User: The target is acylphosphatase from a Candidatus Woesearchaeota archaeon.

Target sequence: MITAQIIINGLVQGVSFRYYTKKTALSLGLTGFVKNLKDGSVEIVVRGNKDNINKLINWCKKGSEQAKVENVKIKEINLIEKFNLFEIRY

Starting nanobody, numbered sequentially: QVQLVESGGGLVQAGDSLRLSCAASGRTGRIKNMAWFRQAPGKEREFVAAINTGDGSTYYADSVRGRFTISKDNAKNTVNLRMNSLKSEDTAIYYCAASRIEIYFSSSLLPLFDYWGQGTQVTVSS

In silico complex, binder last:
């Protein structure tokens, strides 16, 4: 079990990116959240199996149909916070 | 659309140096990262080194940092891996890989690359 922060840059807000991130994360059994950041990027904090987190990251390289992903930053982090589900945060 | 061909593998003694090359051909203009991965018998494929094709920034797995050097040549279609101070643990098939999306790497999370070469065998005898 690991926790990762994933920052997605590009045309990624207003294109249903968070909705499909949640759908994908739930299908992979991952917990955490996805939110829009003020600089136009999307932040994902995700906890779960390393292989399944990698699958989510691979999805993020393409994103939703209307998204245009330019770069992906990935950092393993340590958080005390526990997550019950995967949710969209504000 | 992109073909990657590795060369330079072989059998060497521990402590030796070896240089691998990866030639890219086809529609290479959209490639943002090139990387080397390796796979030892019975193990999962692991990251070795990567280079950003634009600004030349490099990234290394901890196991090779200080011993291996990734570089690109002036033609921009070839990436090299100079491997110094080789150990028996470096024995593996080495794969060249390329990505169309710029990725800032984490040592524990290794997303799949879009294009892969056939691999070249490196064997380090003790």
């Amino acid at each position: 079990m690991i926790t990762a922060q994933i920052i997605i840059n590009g045309l990624v807000q207003g294109v249903s990116f968070r909705y499909y991130t949640k759908k994908t994360a739930l299908s992979l059994g991952l917990t955490g959240f996805v939110k829009n950041l003020k600089d136009g990027s999307v932040e994902i904090v995700v906890r779960g199996n390393k292989d399944n987190i990698n699958k989510l990251i691979n999805w993020c390289k393409k994103g939703s149909e209307q998204a245009k992903v330019e770069n992906v930053k990935i950092k393993e982090i340590n958080l005390i916070e526990k997550f019950n589900l995967f949710e969209i945060r504000y | 659309q992109v073909q990657l061909v590795e060369s330079g593998g072989g059998l060497v003694q521990a402590g030796d140096s070896l240089r691998l090359s990866c030639a890219a051909s086809g529609r290479t203009g959209r490639i943002k990262n090139m990387a080397w991965f390796r796979q030892a018998p019975g193990k999962e494929r692991e990251f070795v080194a990567a280079i950003n094709t634009g600004d030349g920034s490099t990234y290394y797995a901890d196991s090779v940092r200080g011993r291996f050097t990734i570089s690109k040549d002036n033609a921009k279609n070839t990436v090299n891996l100079r491997m110094n101070s080789l150990k028996s643990e470096d024995t593996a098939i080495y794969y060249c890989a390329a990505s169309r999306i710029e990725i800032y790497f984490s040592s524990s999370l290794l997303p799949l690359f879009d294009y892969w070469g056939q691999g070249t065998q490196v064997t380090v005898s003790s």

Reply: All structures and binding outcomes here come from computational prediction, not measurement.

User: The first trial makes two replacements in the binder's CDR3, E102->N and L112->T. The starting design has no reliable pose, so neither old residue has known contacts. Would you expect the pair to destabilise the complex?

Reply: No, predicted stability stays about the same. N102 forms backbone hydrogen bonds with target E70 and V72 and a hydrogen bond to N71, while T112 hydrogen-bonds to target N58 and K61. These contacts bring no evident advantage, so the starting sequence remains the working design.

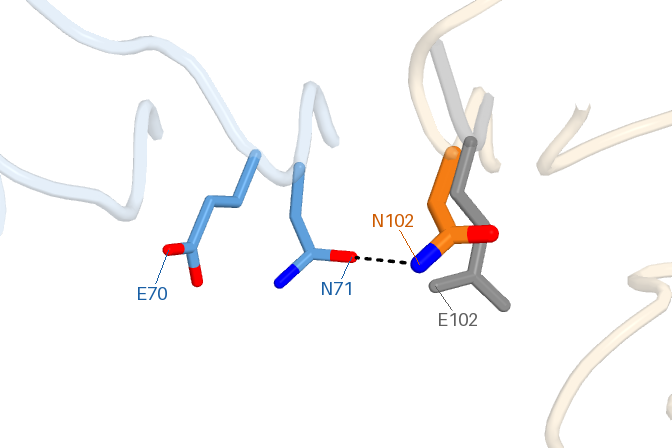
Binder E102->N near target E70 and N71, with old side chains in gray, new ones in orange and target residues in blue. Each close-up shows one of several predicted models, with close polar atoms joined by dashes; the text follows the consensus of the predictions, so the two can differ.

User: Take Y104->E, also in CDR3 and again with no trustworthy earlier contacts. Does this variant bind less well than the working design?

Reply: No, it is predicted to bind better, and it becomes the working design. E104 pairs its backbone with I74 in a target strand and rests against target K75. Tyrosine could make the same backbone bond, so the gain may come from placing a negative charge near that lysine.

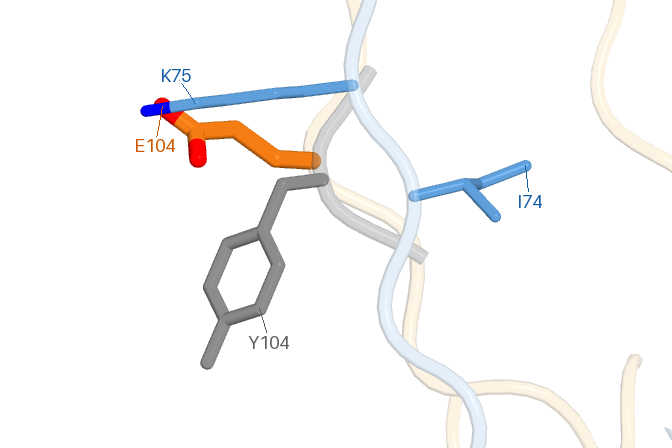
Y104->E beside target I74 and K75, with the old binder laid onto the new pose.

User: Binder K32, in CDR1, only grazes target N71. Is binding worse or better with K32->R?

Reply: Neither; the prediction is essentially unchanged. R32 hydrogen-bonds to N71, but a polar contact at the margin may gain little over bonding to water. The working design keeps K32.

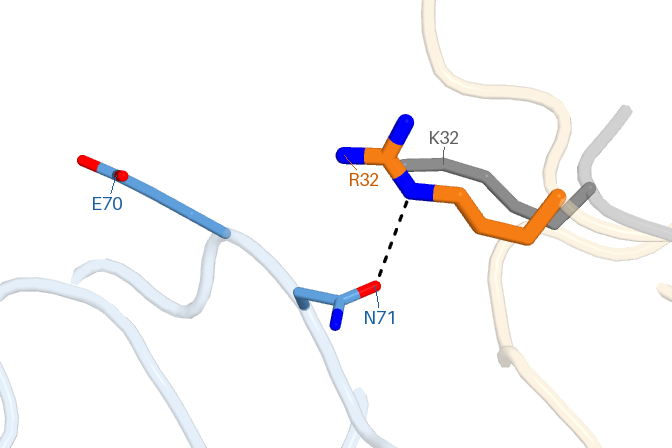
K32->R with target E70 and N71.

User: Binder D114, in CDR3, forms a salt bridge with K61 on a target helix. Rank D114->A against the working design: which binds more strongly?

Reply: The working design, according to the prediction. The variant has no dependable pose. Alanine cannot pair with lysine, which suggests that the salt bridge helps anchor the loop, and D114 stays.

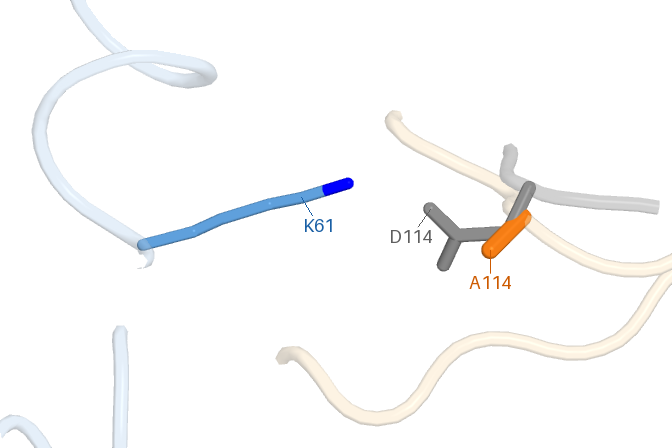
D114->A with target K61.

User: Binder E102 makes backbone hydrogen bonds with target V72 and I74, and binder I103 lies against I74. In what direction, if any, would E102->Y with I103->A move binding?

Reply: Downward in the prediction, with no reliable pose, so both are dropped. Alanine offers less nonpolar surface to I74 and tyrosine removes a charge, but this trial cannot separate their effects.

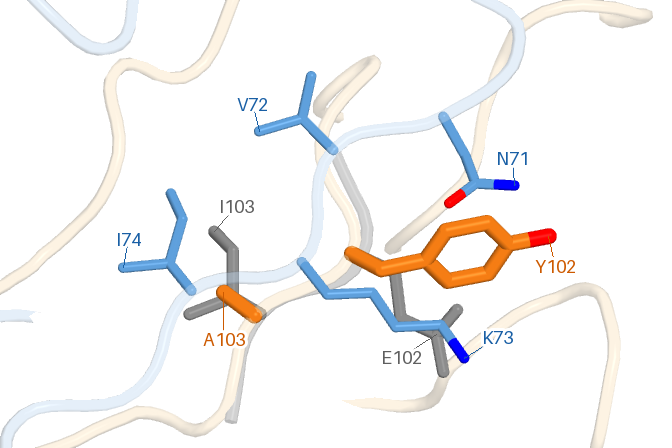
E102->Y and I103->A with target N71, V72, K73 and I74.

User: In CDR3, S106 hydrogen-bonds to target E76, and D114 pairs with target K61. Choose one label for S106->N with D114->Q: beneficial, detrimental or neutral.

Reply: Detrimental to predicted binding, and neither is kept. No pose can be trusted. Glutamine lacks the charge for the K61 bridge, which could be enough given the alanine result, so the effect of N106 remains unknown.

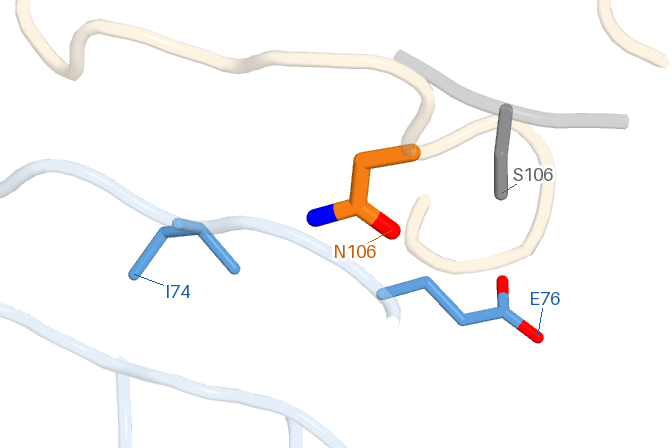
S106->N with target I74 and E76.

User: Would you expect I103->K, at the binder residue resting on target I74, to destabilise the complex?

Reply: Yes, the predicted destabilisation is large, and no convincing pose remains. Lysine brings a charge to a nonpolar contact, on a strand that already carries target K73 and K75. Both features probably count against it, and I103 stays.

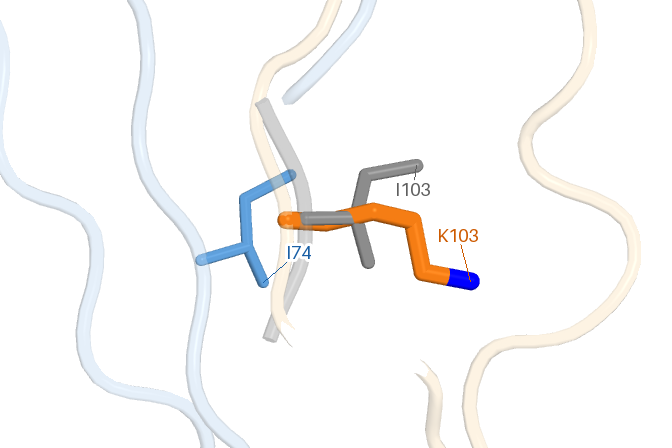
I103->K with target I74.

User: In CDR3, L109 contacts target I2, K75 and E76, while L112 sits against target N54 and I57. Does the variant with L109->K and L112->R bind less well than the working design?

Reply: Yes, it is predicted to bind far less well, has no reliable pose and is discarded. Two nonpolar contacts become positive charges facing a lysine-rich surface. That mismatch is a plausible cause, though neither replacement can be singled out.

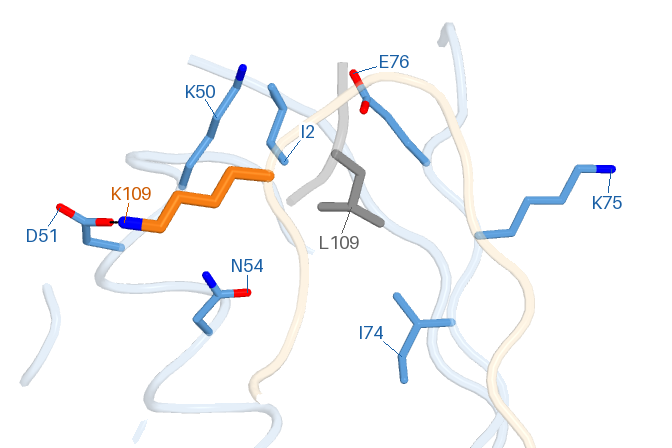
L109->K with target I2, K50, D51, N54, I74, K75 and E76.

User: Binder E102 pairs its backbone with target V72 and I74, and binder E104 bonds to I74 and touches K75. Is binding worse or better with E102->R and E104->Y?

Reply: Worse, by prediction, and the pose becomes uncertain. The pair undoes the earlier gain at 104 and reverses the charge at 102, either of which might suit the target's lysines poorly. Both glutamates stay.

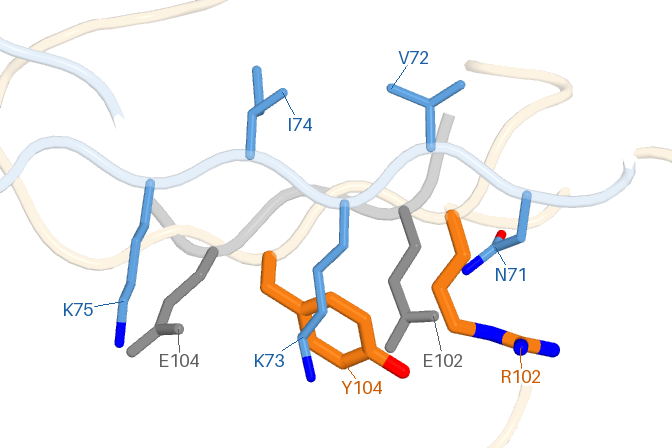
E102->R and E104->Y with target N71, V72, K73, I74 and K75, the variant laid onto the earlier design's pose.

User: Binder R100, in CDR3, sits near the like charge of target K61, and binder L112 touches target N54 and I57. Which binds more strongly, the working design or a variant with R100->D and L112->F?

Reply: The variant appears stronger in the prediction and becomes the working design. D100 forms a salt bridge with K61. F112 keeps both helix contacts and also reaches target I74, although binder L109 loses touch with E76. Turning repulsion into attraction and covering more nonpolar surface could each help, and their shares are unknown.

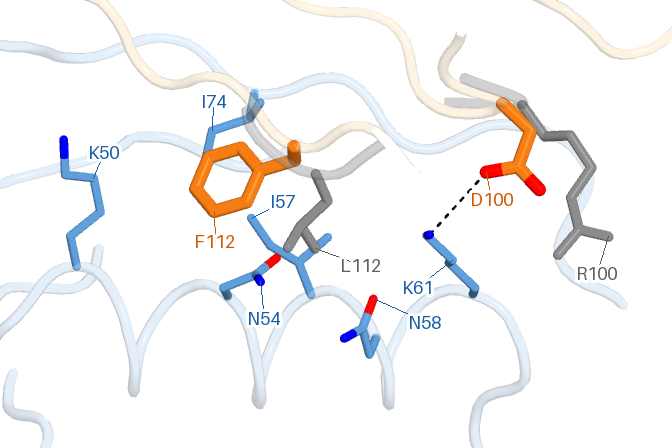
L112->F and R100->D with target K50, N54, I57, N58, K61 and I74.

User: In CDR3, I101 nestles against target I57, K61, V72 and I74, while L110 has no lasting contact. Which way, if any, would I101->V with L110->F move binding?

Reply: Predicted binding stays roughly where it is. The shorter V101 touches only K61 and V72, while F110 picks up target I2 and I74. Packing lost in one place may be recovered in the other. The working design is unchanged.

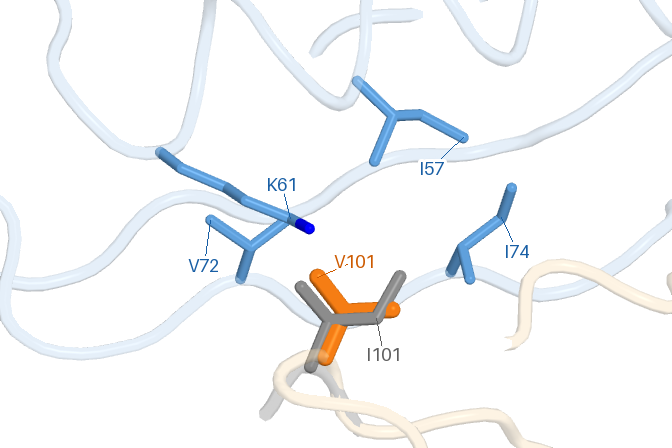
I101->V with target I57, K61, V72 and I74.

User: Binder E102 now hydrogen-bonds to target N71 and lies against K73, besides its backbone bonds to V72 and I74. Binder L110 has no regular partner. Is E102->Q with L110->N beneficial, detrimental or neutral?

Reply: Strongly detrimental in the prediction, so neither is kept. The pose shifts, leaving Q102 touching N71 and backbone-paired only with V72. New contacts link binder N110 to target N54, L109 to I2 and F112 to K61. However, I101 and F112 both leave I57, and F112 leaves N54. Shorter strand pairing and lost helix packing probably outweigh the additions, whichever replacement triggers the shift.

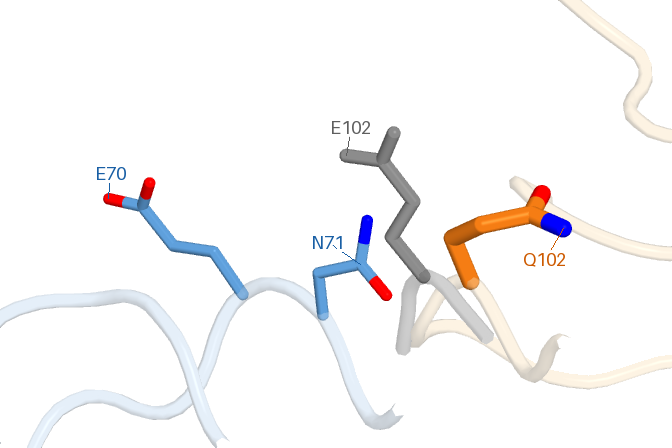
E102->Q with target E70 and N71, the old binder laid onto the new pose.

User: Binder E102 has those same strand contacts, and S108 in CDR3 just brushes target E76. Would you expect E102->Y with S108->N to destabilise the complex?

Reply: Yes, the modelled complex is less stable, and the pair is dropped. Y102 keeps the backbone bonds and the K73 contact but loses the hydrogen bond to N71. N108 touches target I2 and hydrogen-bonds to K50 and E76, and binder L109 gains I74 and E76. The added contacts do not explain the decline; losing the glutamate beside K73 might.

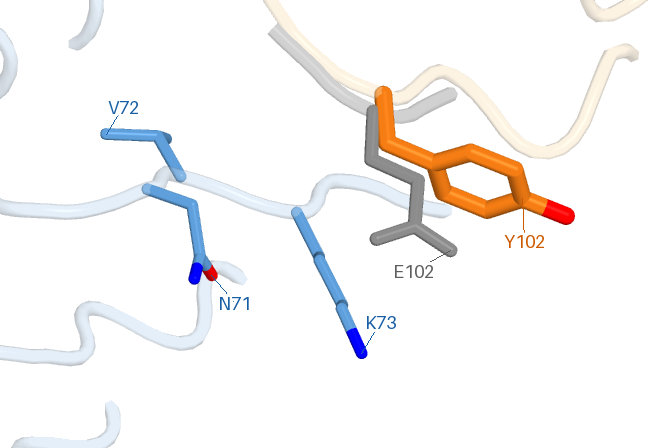
E102->Y with target N71, V72 and K73.

User: Binder I103 rests on target I74, and D114 bridges to target K61. Does the variant with I103->F and D114->Q bind less well than the working design?

Reply: Yes, predicted binding is much weaker, and both are rejected. F103 still lies on I74, but Q114 only skims target N58 and K61. The missing salt bridge fits the earlier results at 114, though the bulky ring at 103 may also contribute.

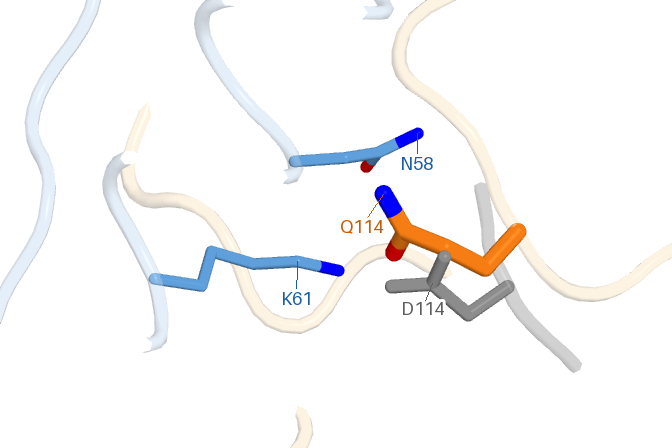
D114->Q with target N58 and K61.

User: Is binding worse or better with S108->G alone, given that this binder serine hardly touches target E76?

Reply: Far worse in the prediction, so S108 stays. G108 only grazes target K50, and the pose moves. Binder L109 gains target I2, but I101 loses I57, F112 loses N54, and E102 loses its hydrogen bond to N71. Glycine frees the backbone, so the serine may matter for holding the loop's shape.

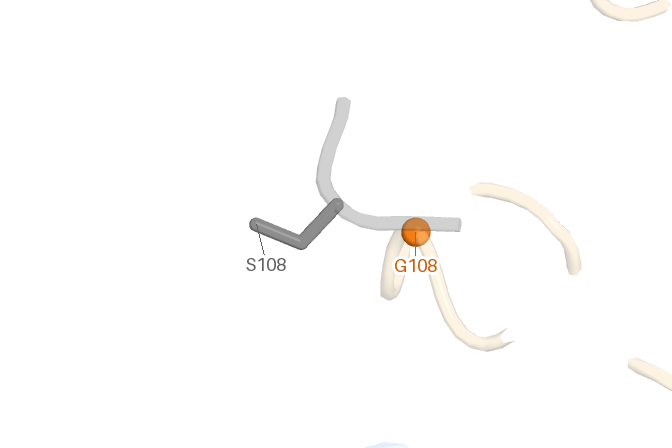
S108->G, with the old binder laid onto the new pose and no target residue close enough to draw.

User: Binder I101 sits among target I57, K61, V72 and I74, and E102 runs along N71 to I74. How does I101->Y with E102->W rank against the working design?

Reply: The working design is predicted to bind much more strongly and is retained. The variant has no credible pose. Two large aromatics may crowd the place where helix meets strand, and the charge at 102 goes too, so the cause is unresolved.

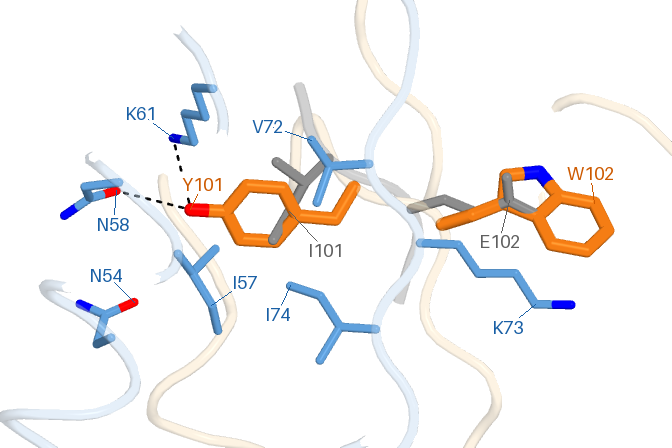
I101->Y and E102->W with target N54, I57, N58, K61, V72, K73 and I74.

User: Neither binder G54, in CDR2, nor S107, in CDR3, makes a consistent target contact. In what direction, if any, would G54->L with S107->P move binding?

Reply: Upward in the prediction, making this the working design. Neither new residue makes a consistent contact either, so direct contacts do not explain the gain. Adding proline and removing glycine both restrict the backbone and might steady the loops, but neither replacement is tested alone.

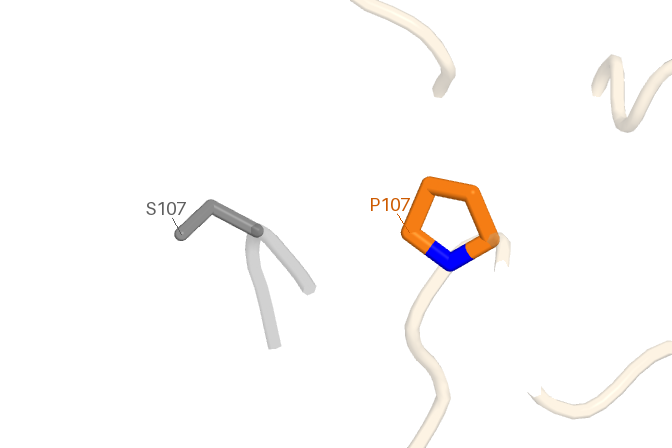
S107->P, with the old binder laid onto the new pose and no target residue near enough to show.

User: Binder K32 lightly touches target E70 and N71, while S108 now hydrogen-bonds to target E76 and, through backbone, to K50. Is K32->R with S108->G beneficial, detrimental or neutral?

Reply: Detrimental to predicted binding, and neither is carried forward. R32 hydrogen-bonds to N71, but G108 keeps only faint contact with K50 and E76. In earlier designs K32->R alone was neutral and S108->G alone was harmful, making glycine the likelier cause.

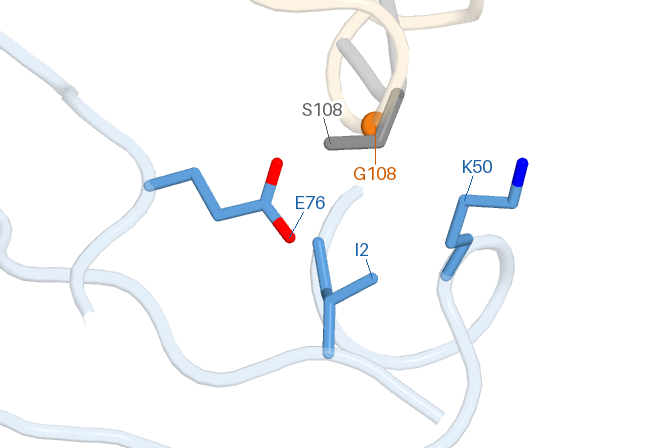
S108->G with target I2, K50 and E76.

User: Which design is best overall, and what does this target want from a binder?

Reply: The best carries G54->L, R100->D, Y104->E, S107->P and L112->F. It is predicted to bind far better than the start, with moderate confidence in its interface.

Final sequence: QVQLVESGGGLVQAGDSLRLSCAASGRTGRIKNMAWFRQAPGKEREFVAAINTLDGSTYYADSVRGRFTISKDNAKNTVNLRMNSLKSEDTAIYYCAASDIEIEFSPSLLPFFDYWGQGTQVTVSS

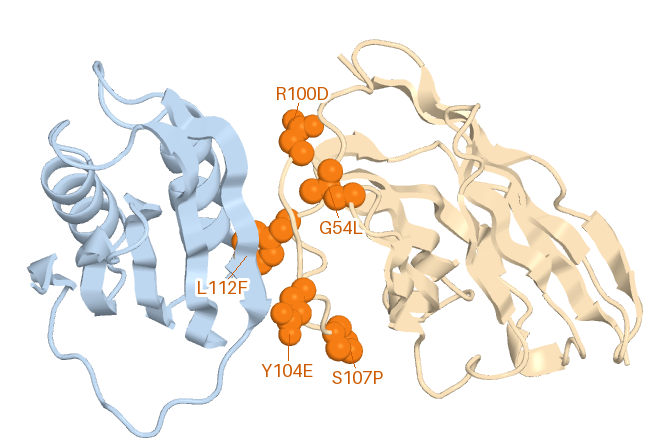
The whole final complex, with the target pale blue, the binder pale orange and side chains that differ from the start as orange spheres.

The predictions favor a CDR3 that pairs with the target's strand and covers the neighbouring helix. Binder E102 and E104 make backbone bonds to target V72 and I74, and acidic side chains appear to suit them, beside K73 and K75. Nonpolar I101, I103 and F112 gather around target I74, with I101 and F112 also covering I57. Binder L109 rests on K75, and P111 meets K50 and N54.

They also favor aspartate at binder 114 for target K61, and serine at 108, which joins S106 in hydrogen-bonding to target E76. D100, L54 and P107 each arrived in a favorable pair, so their individual value is uncertain.

The predictions argue against lysine at 103, glycine at 108 and losing the charge at 114. Less certainly, since these came in pairs, they disfavor positive charges at 102, 109 and 112 and large aromatics at 101 and 102. Extra contacts alone do not reliably improve predicted binding.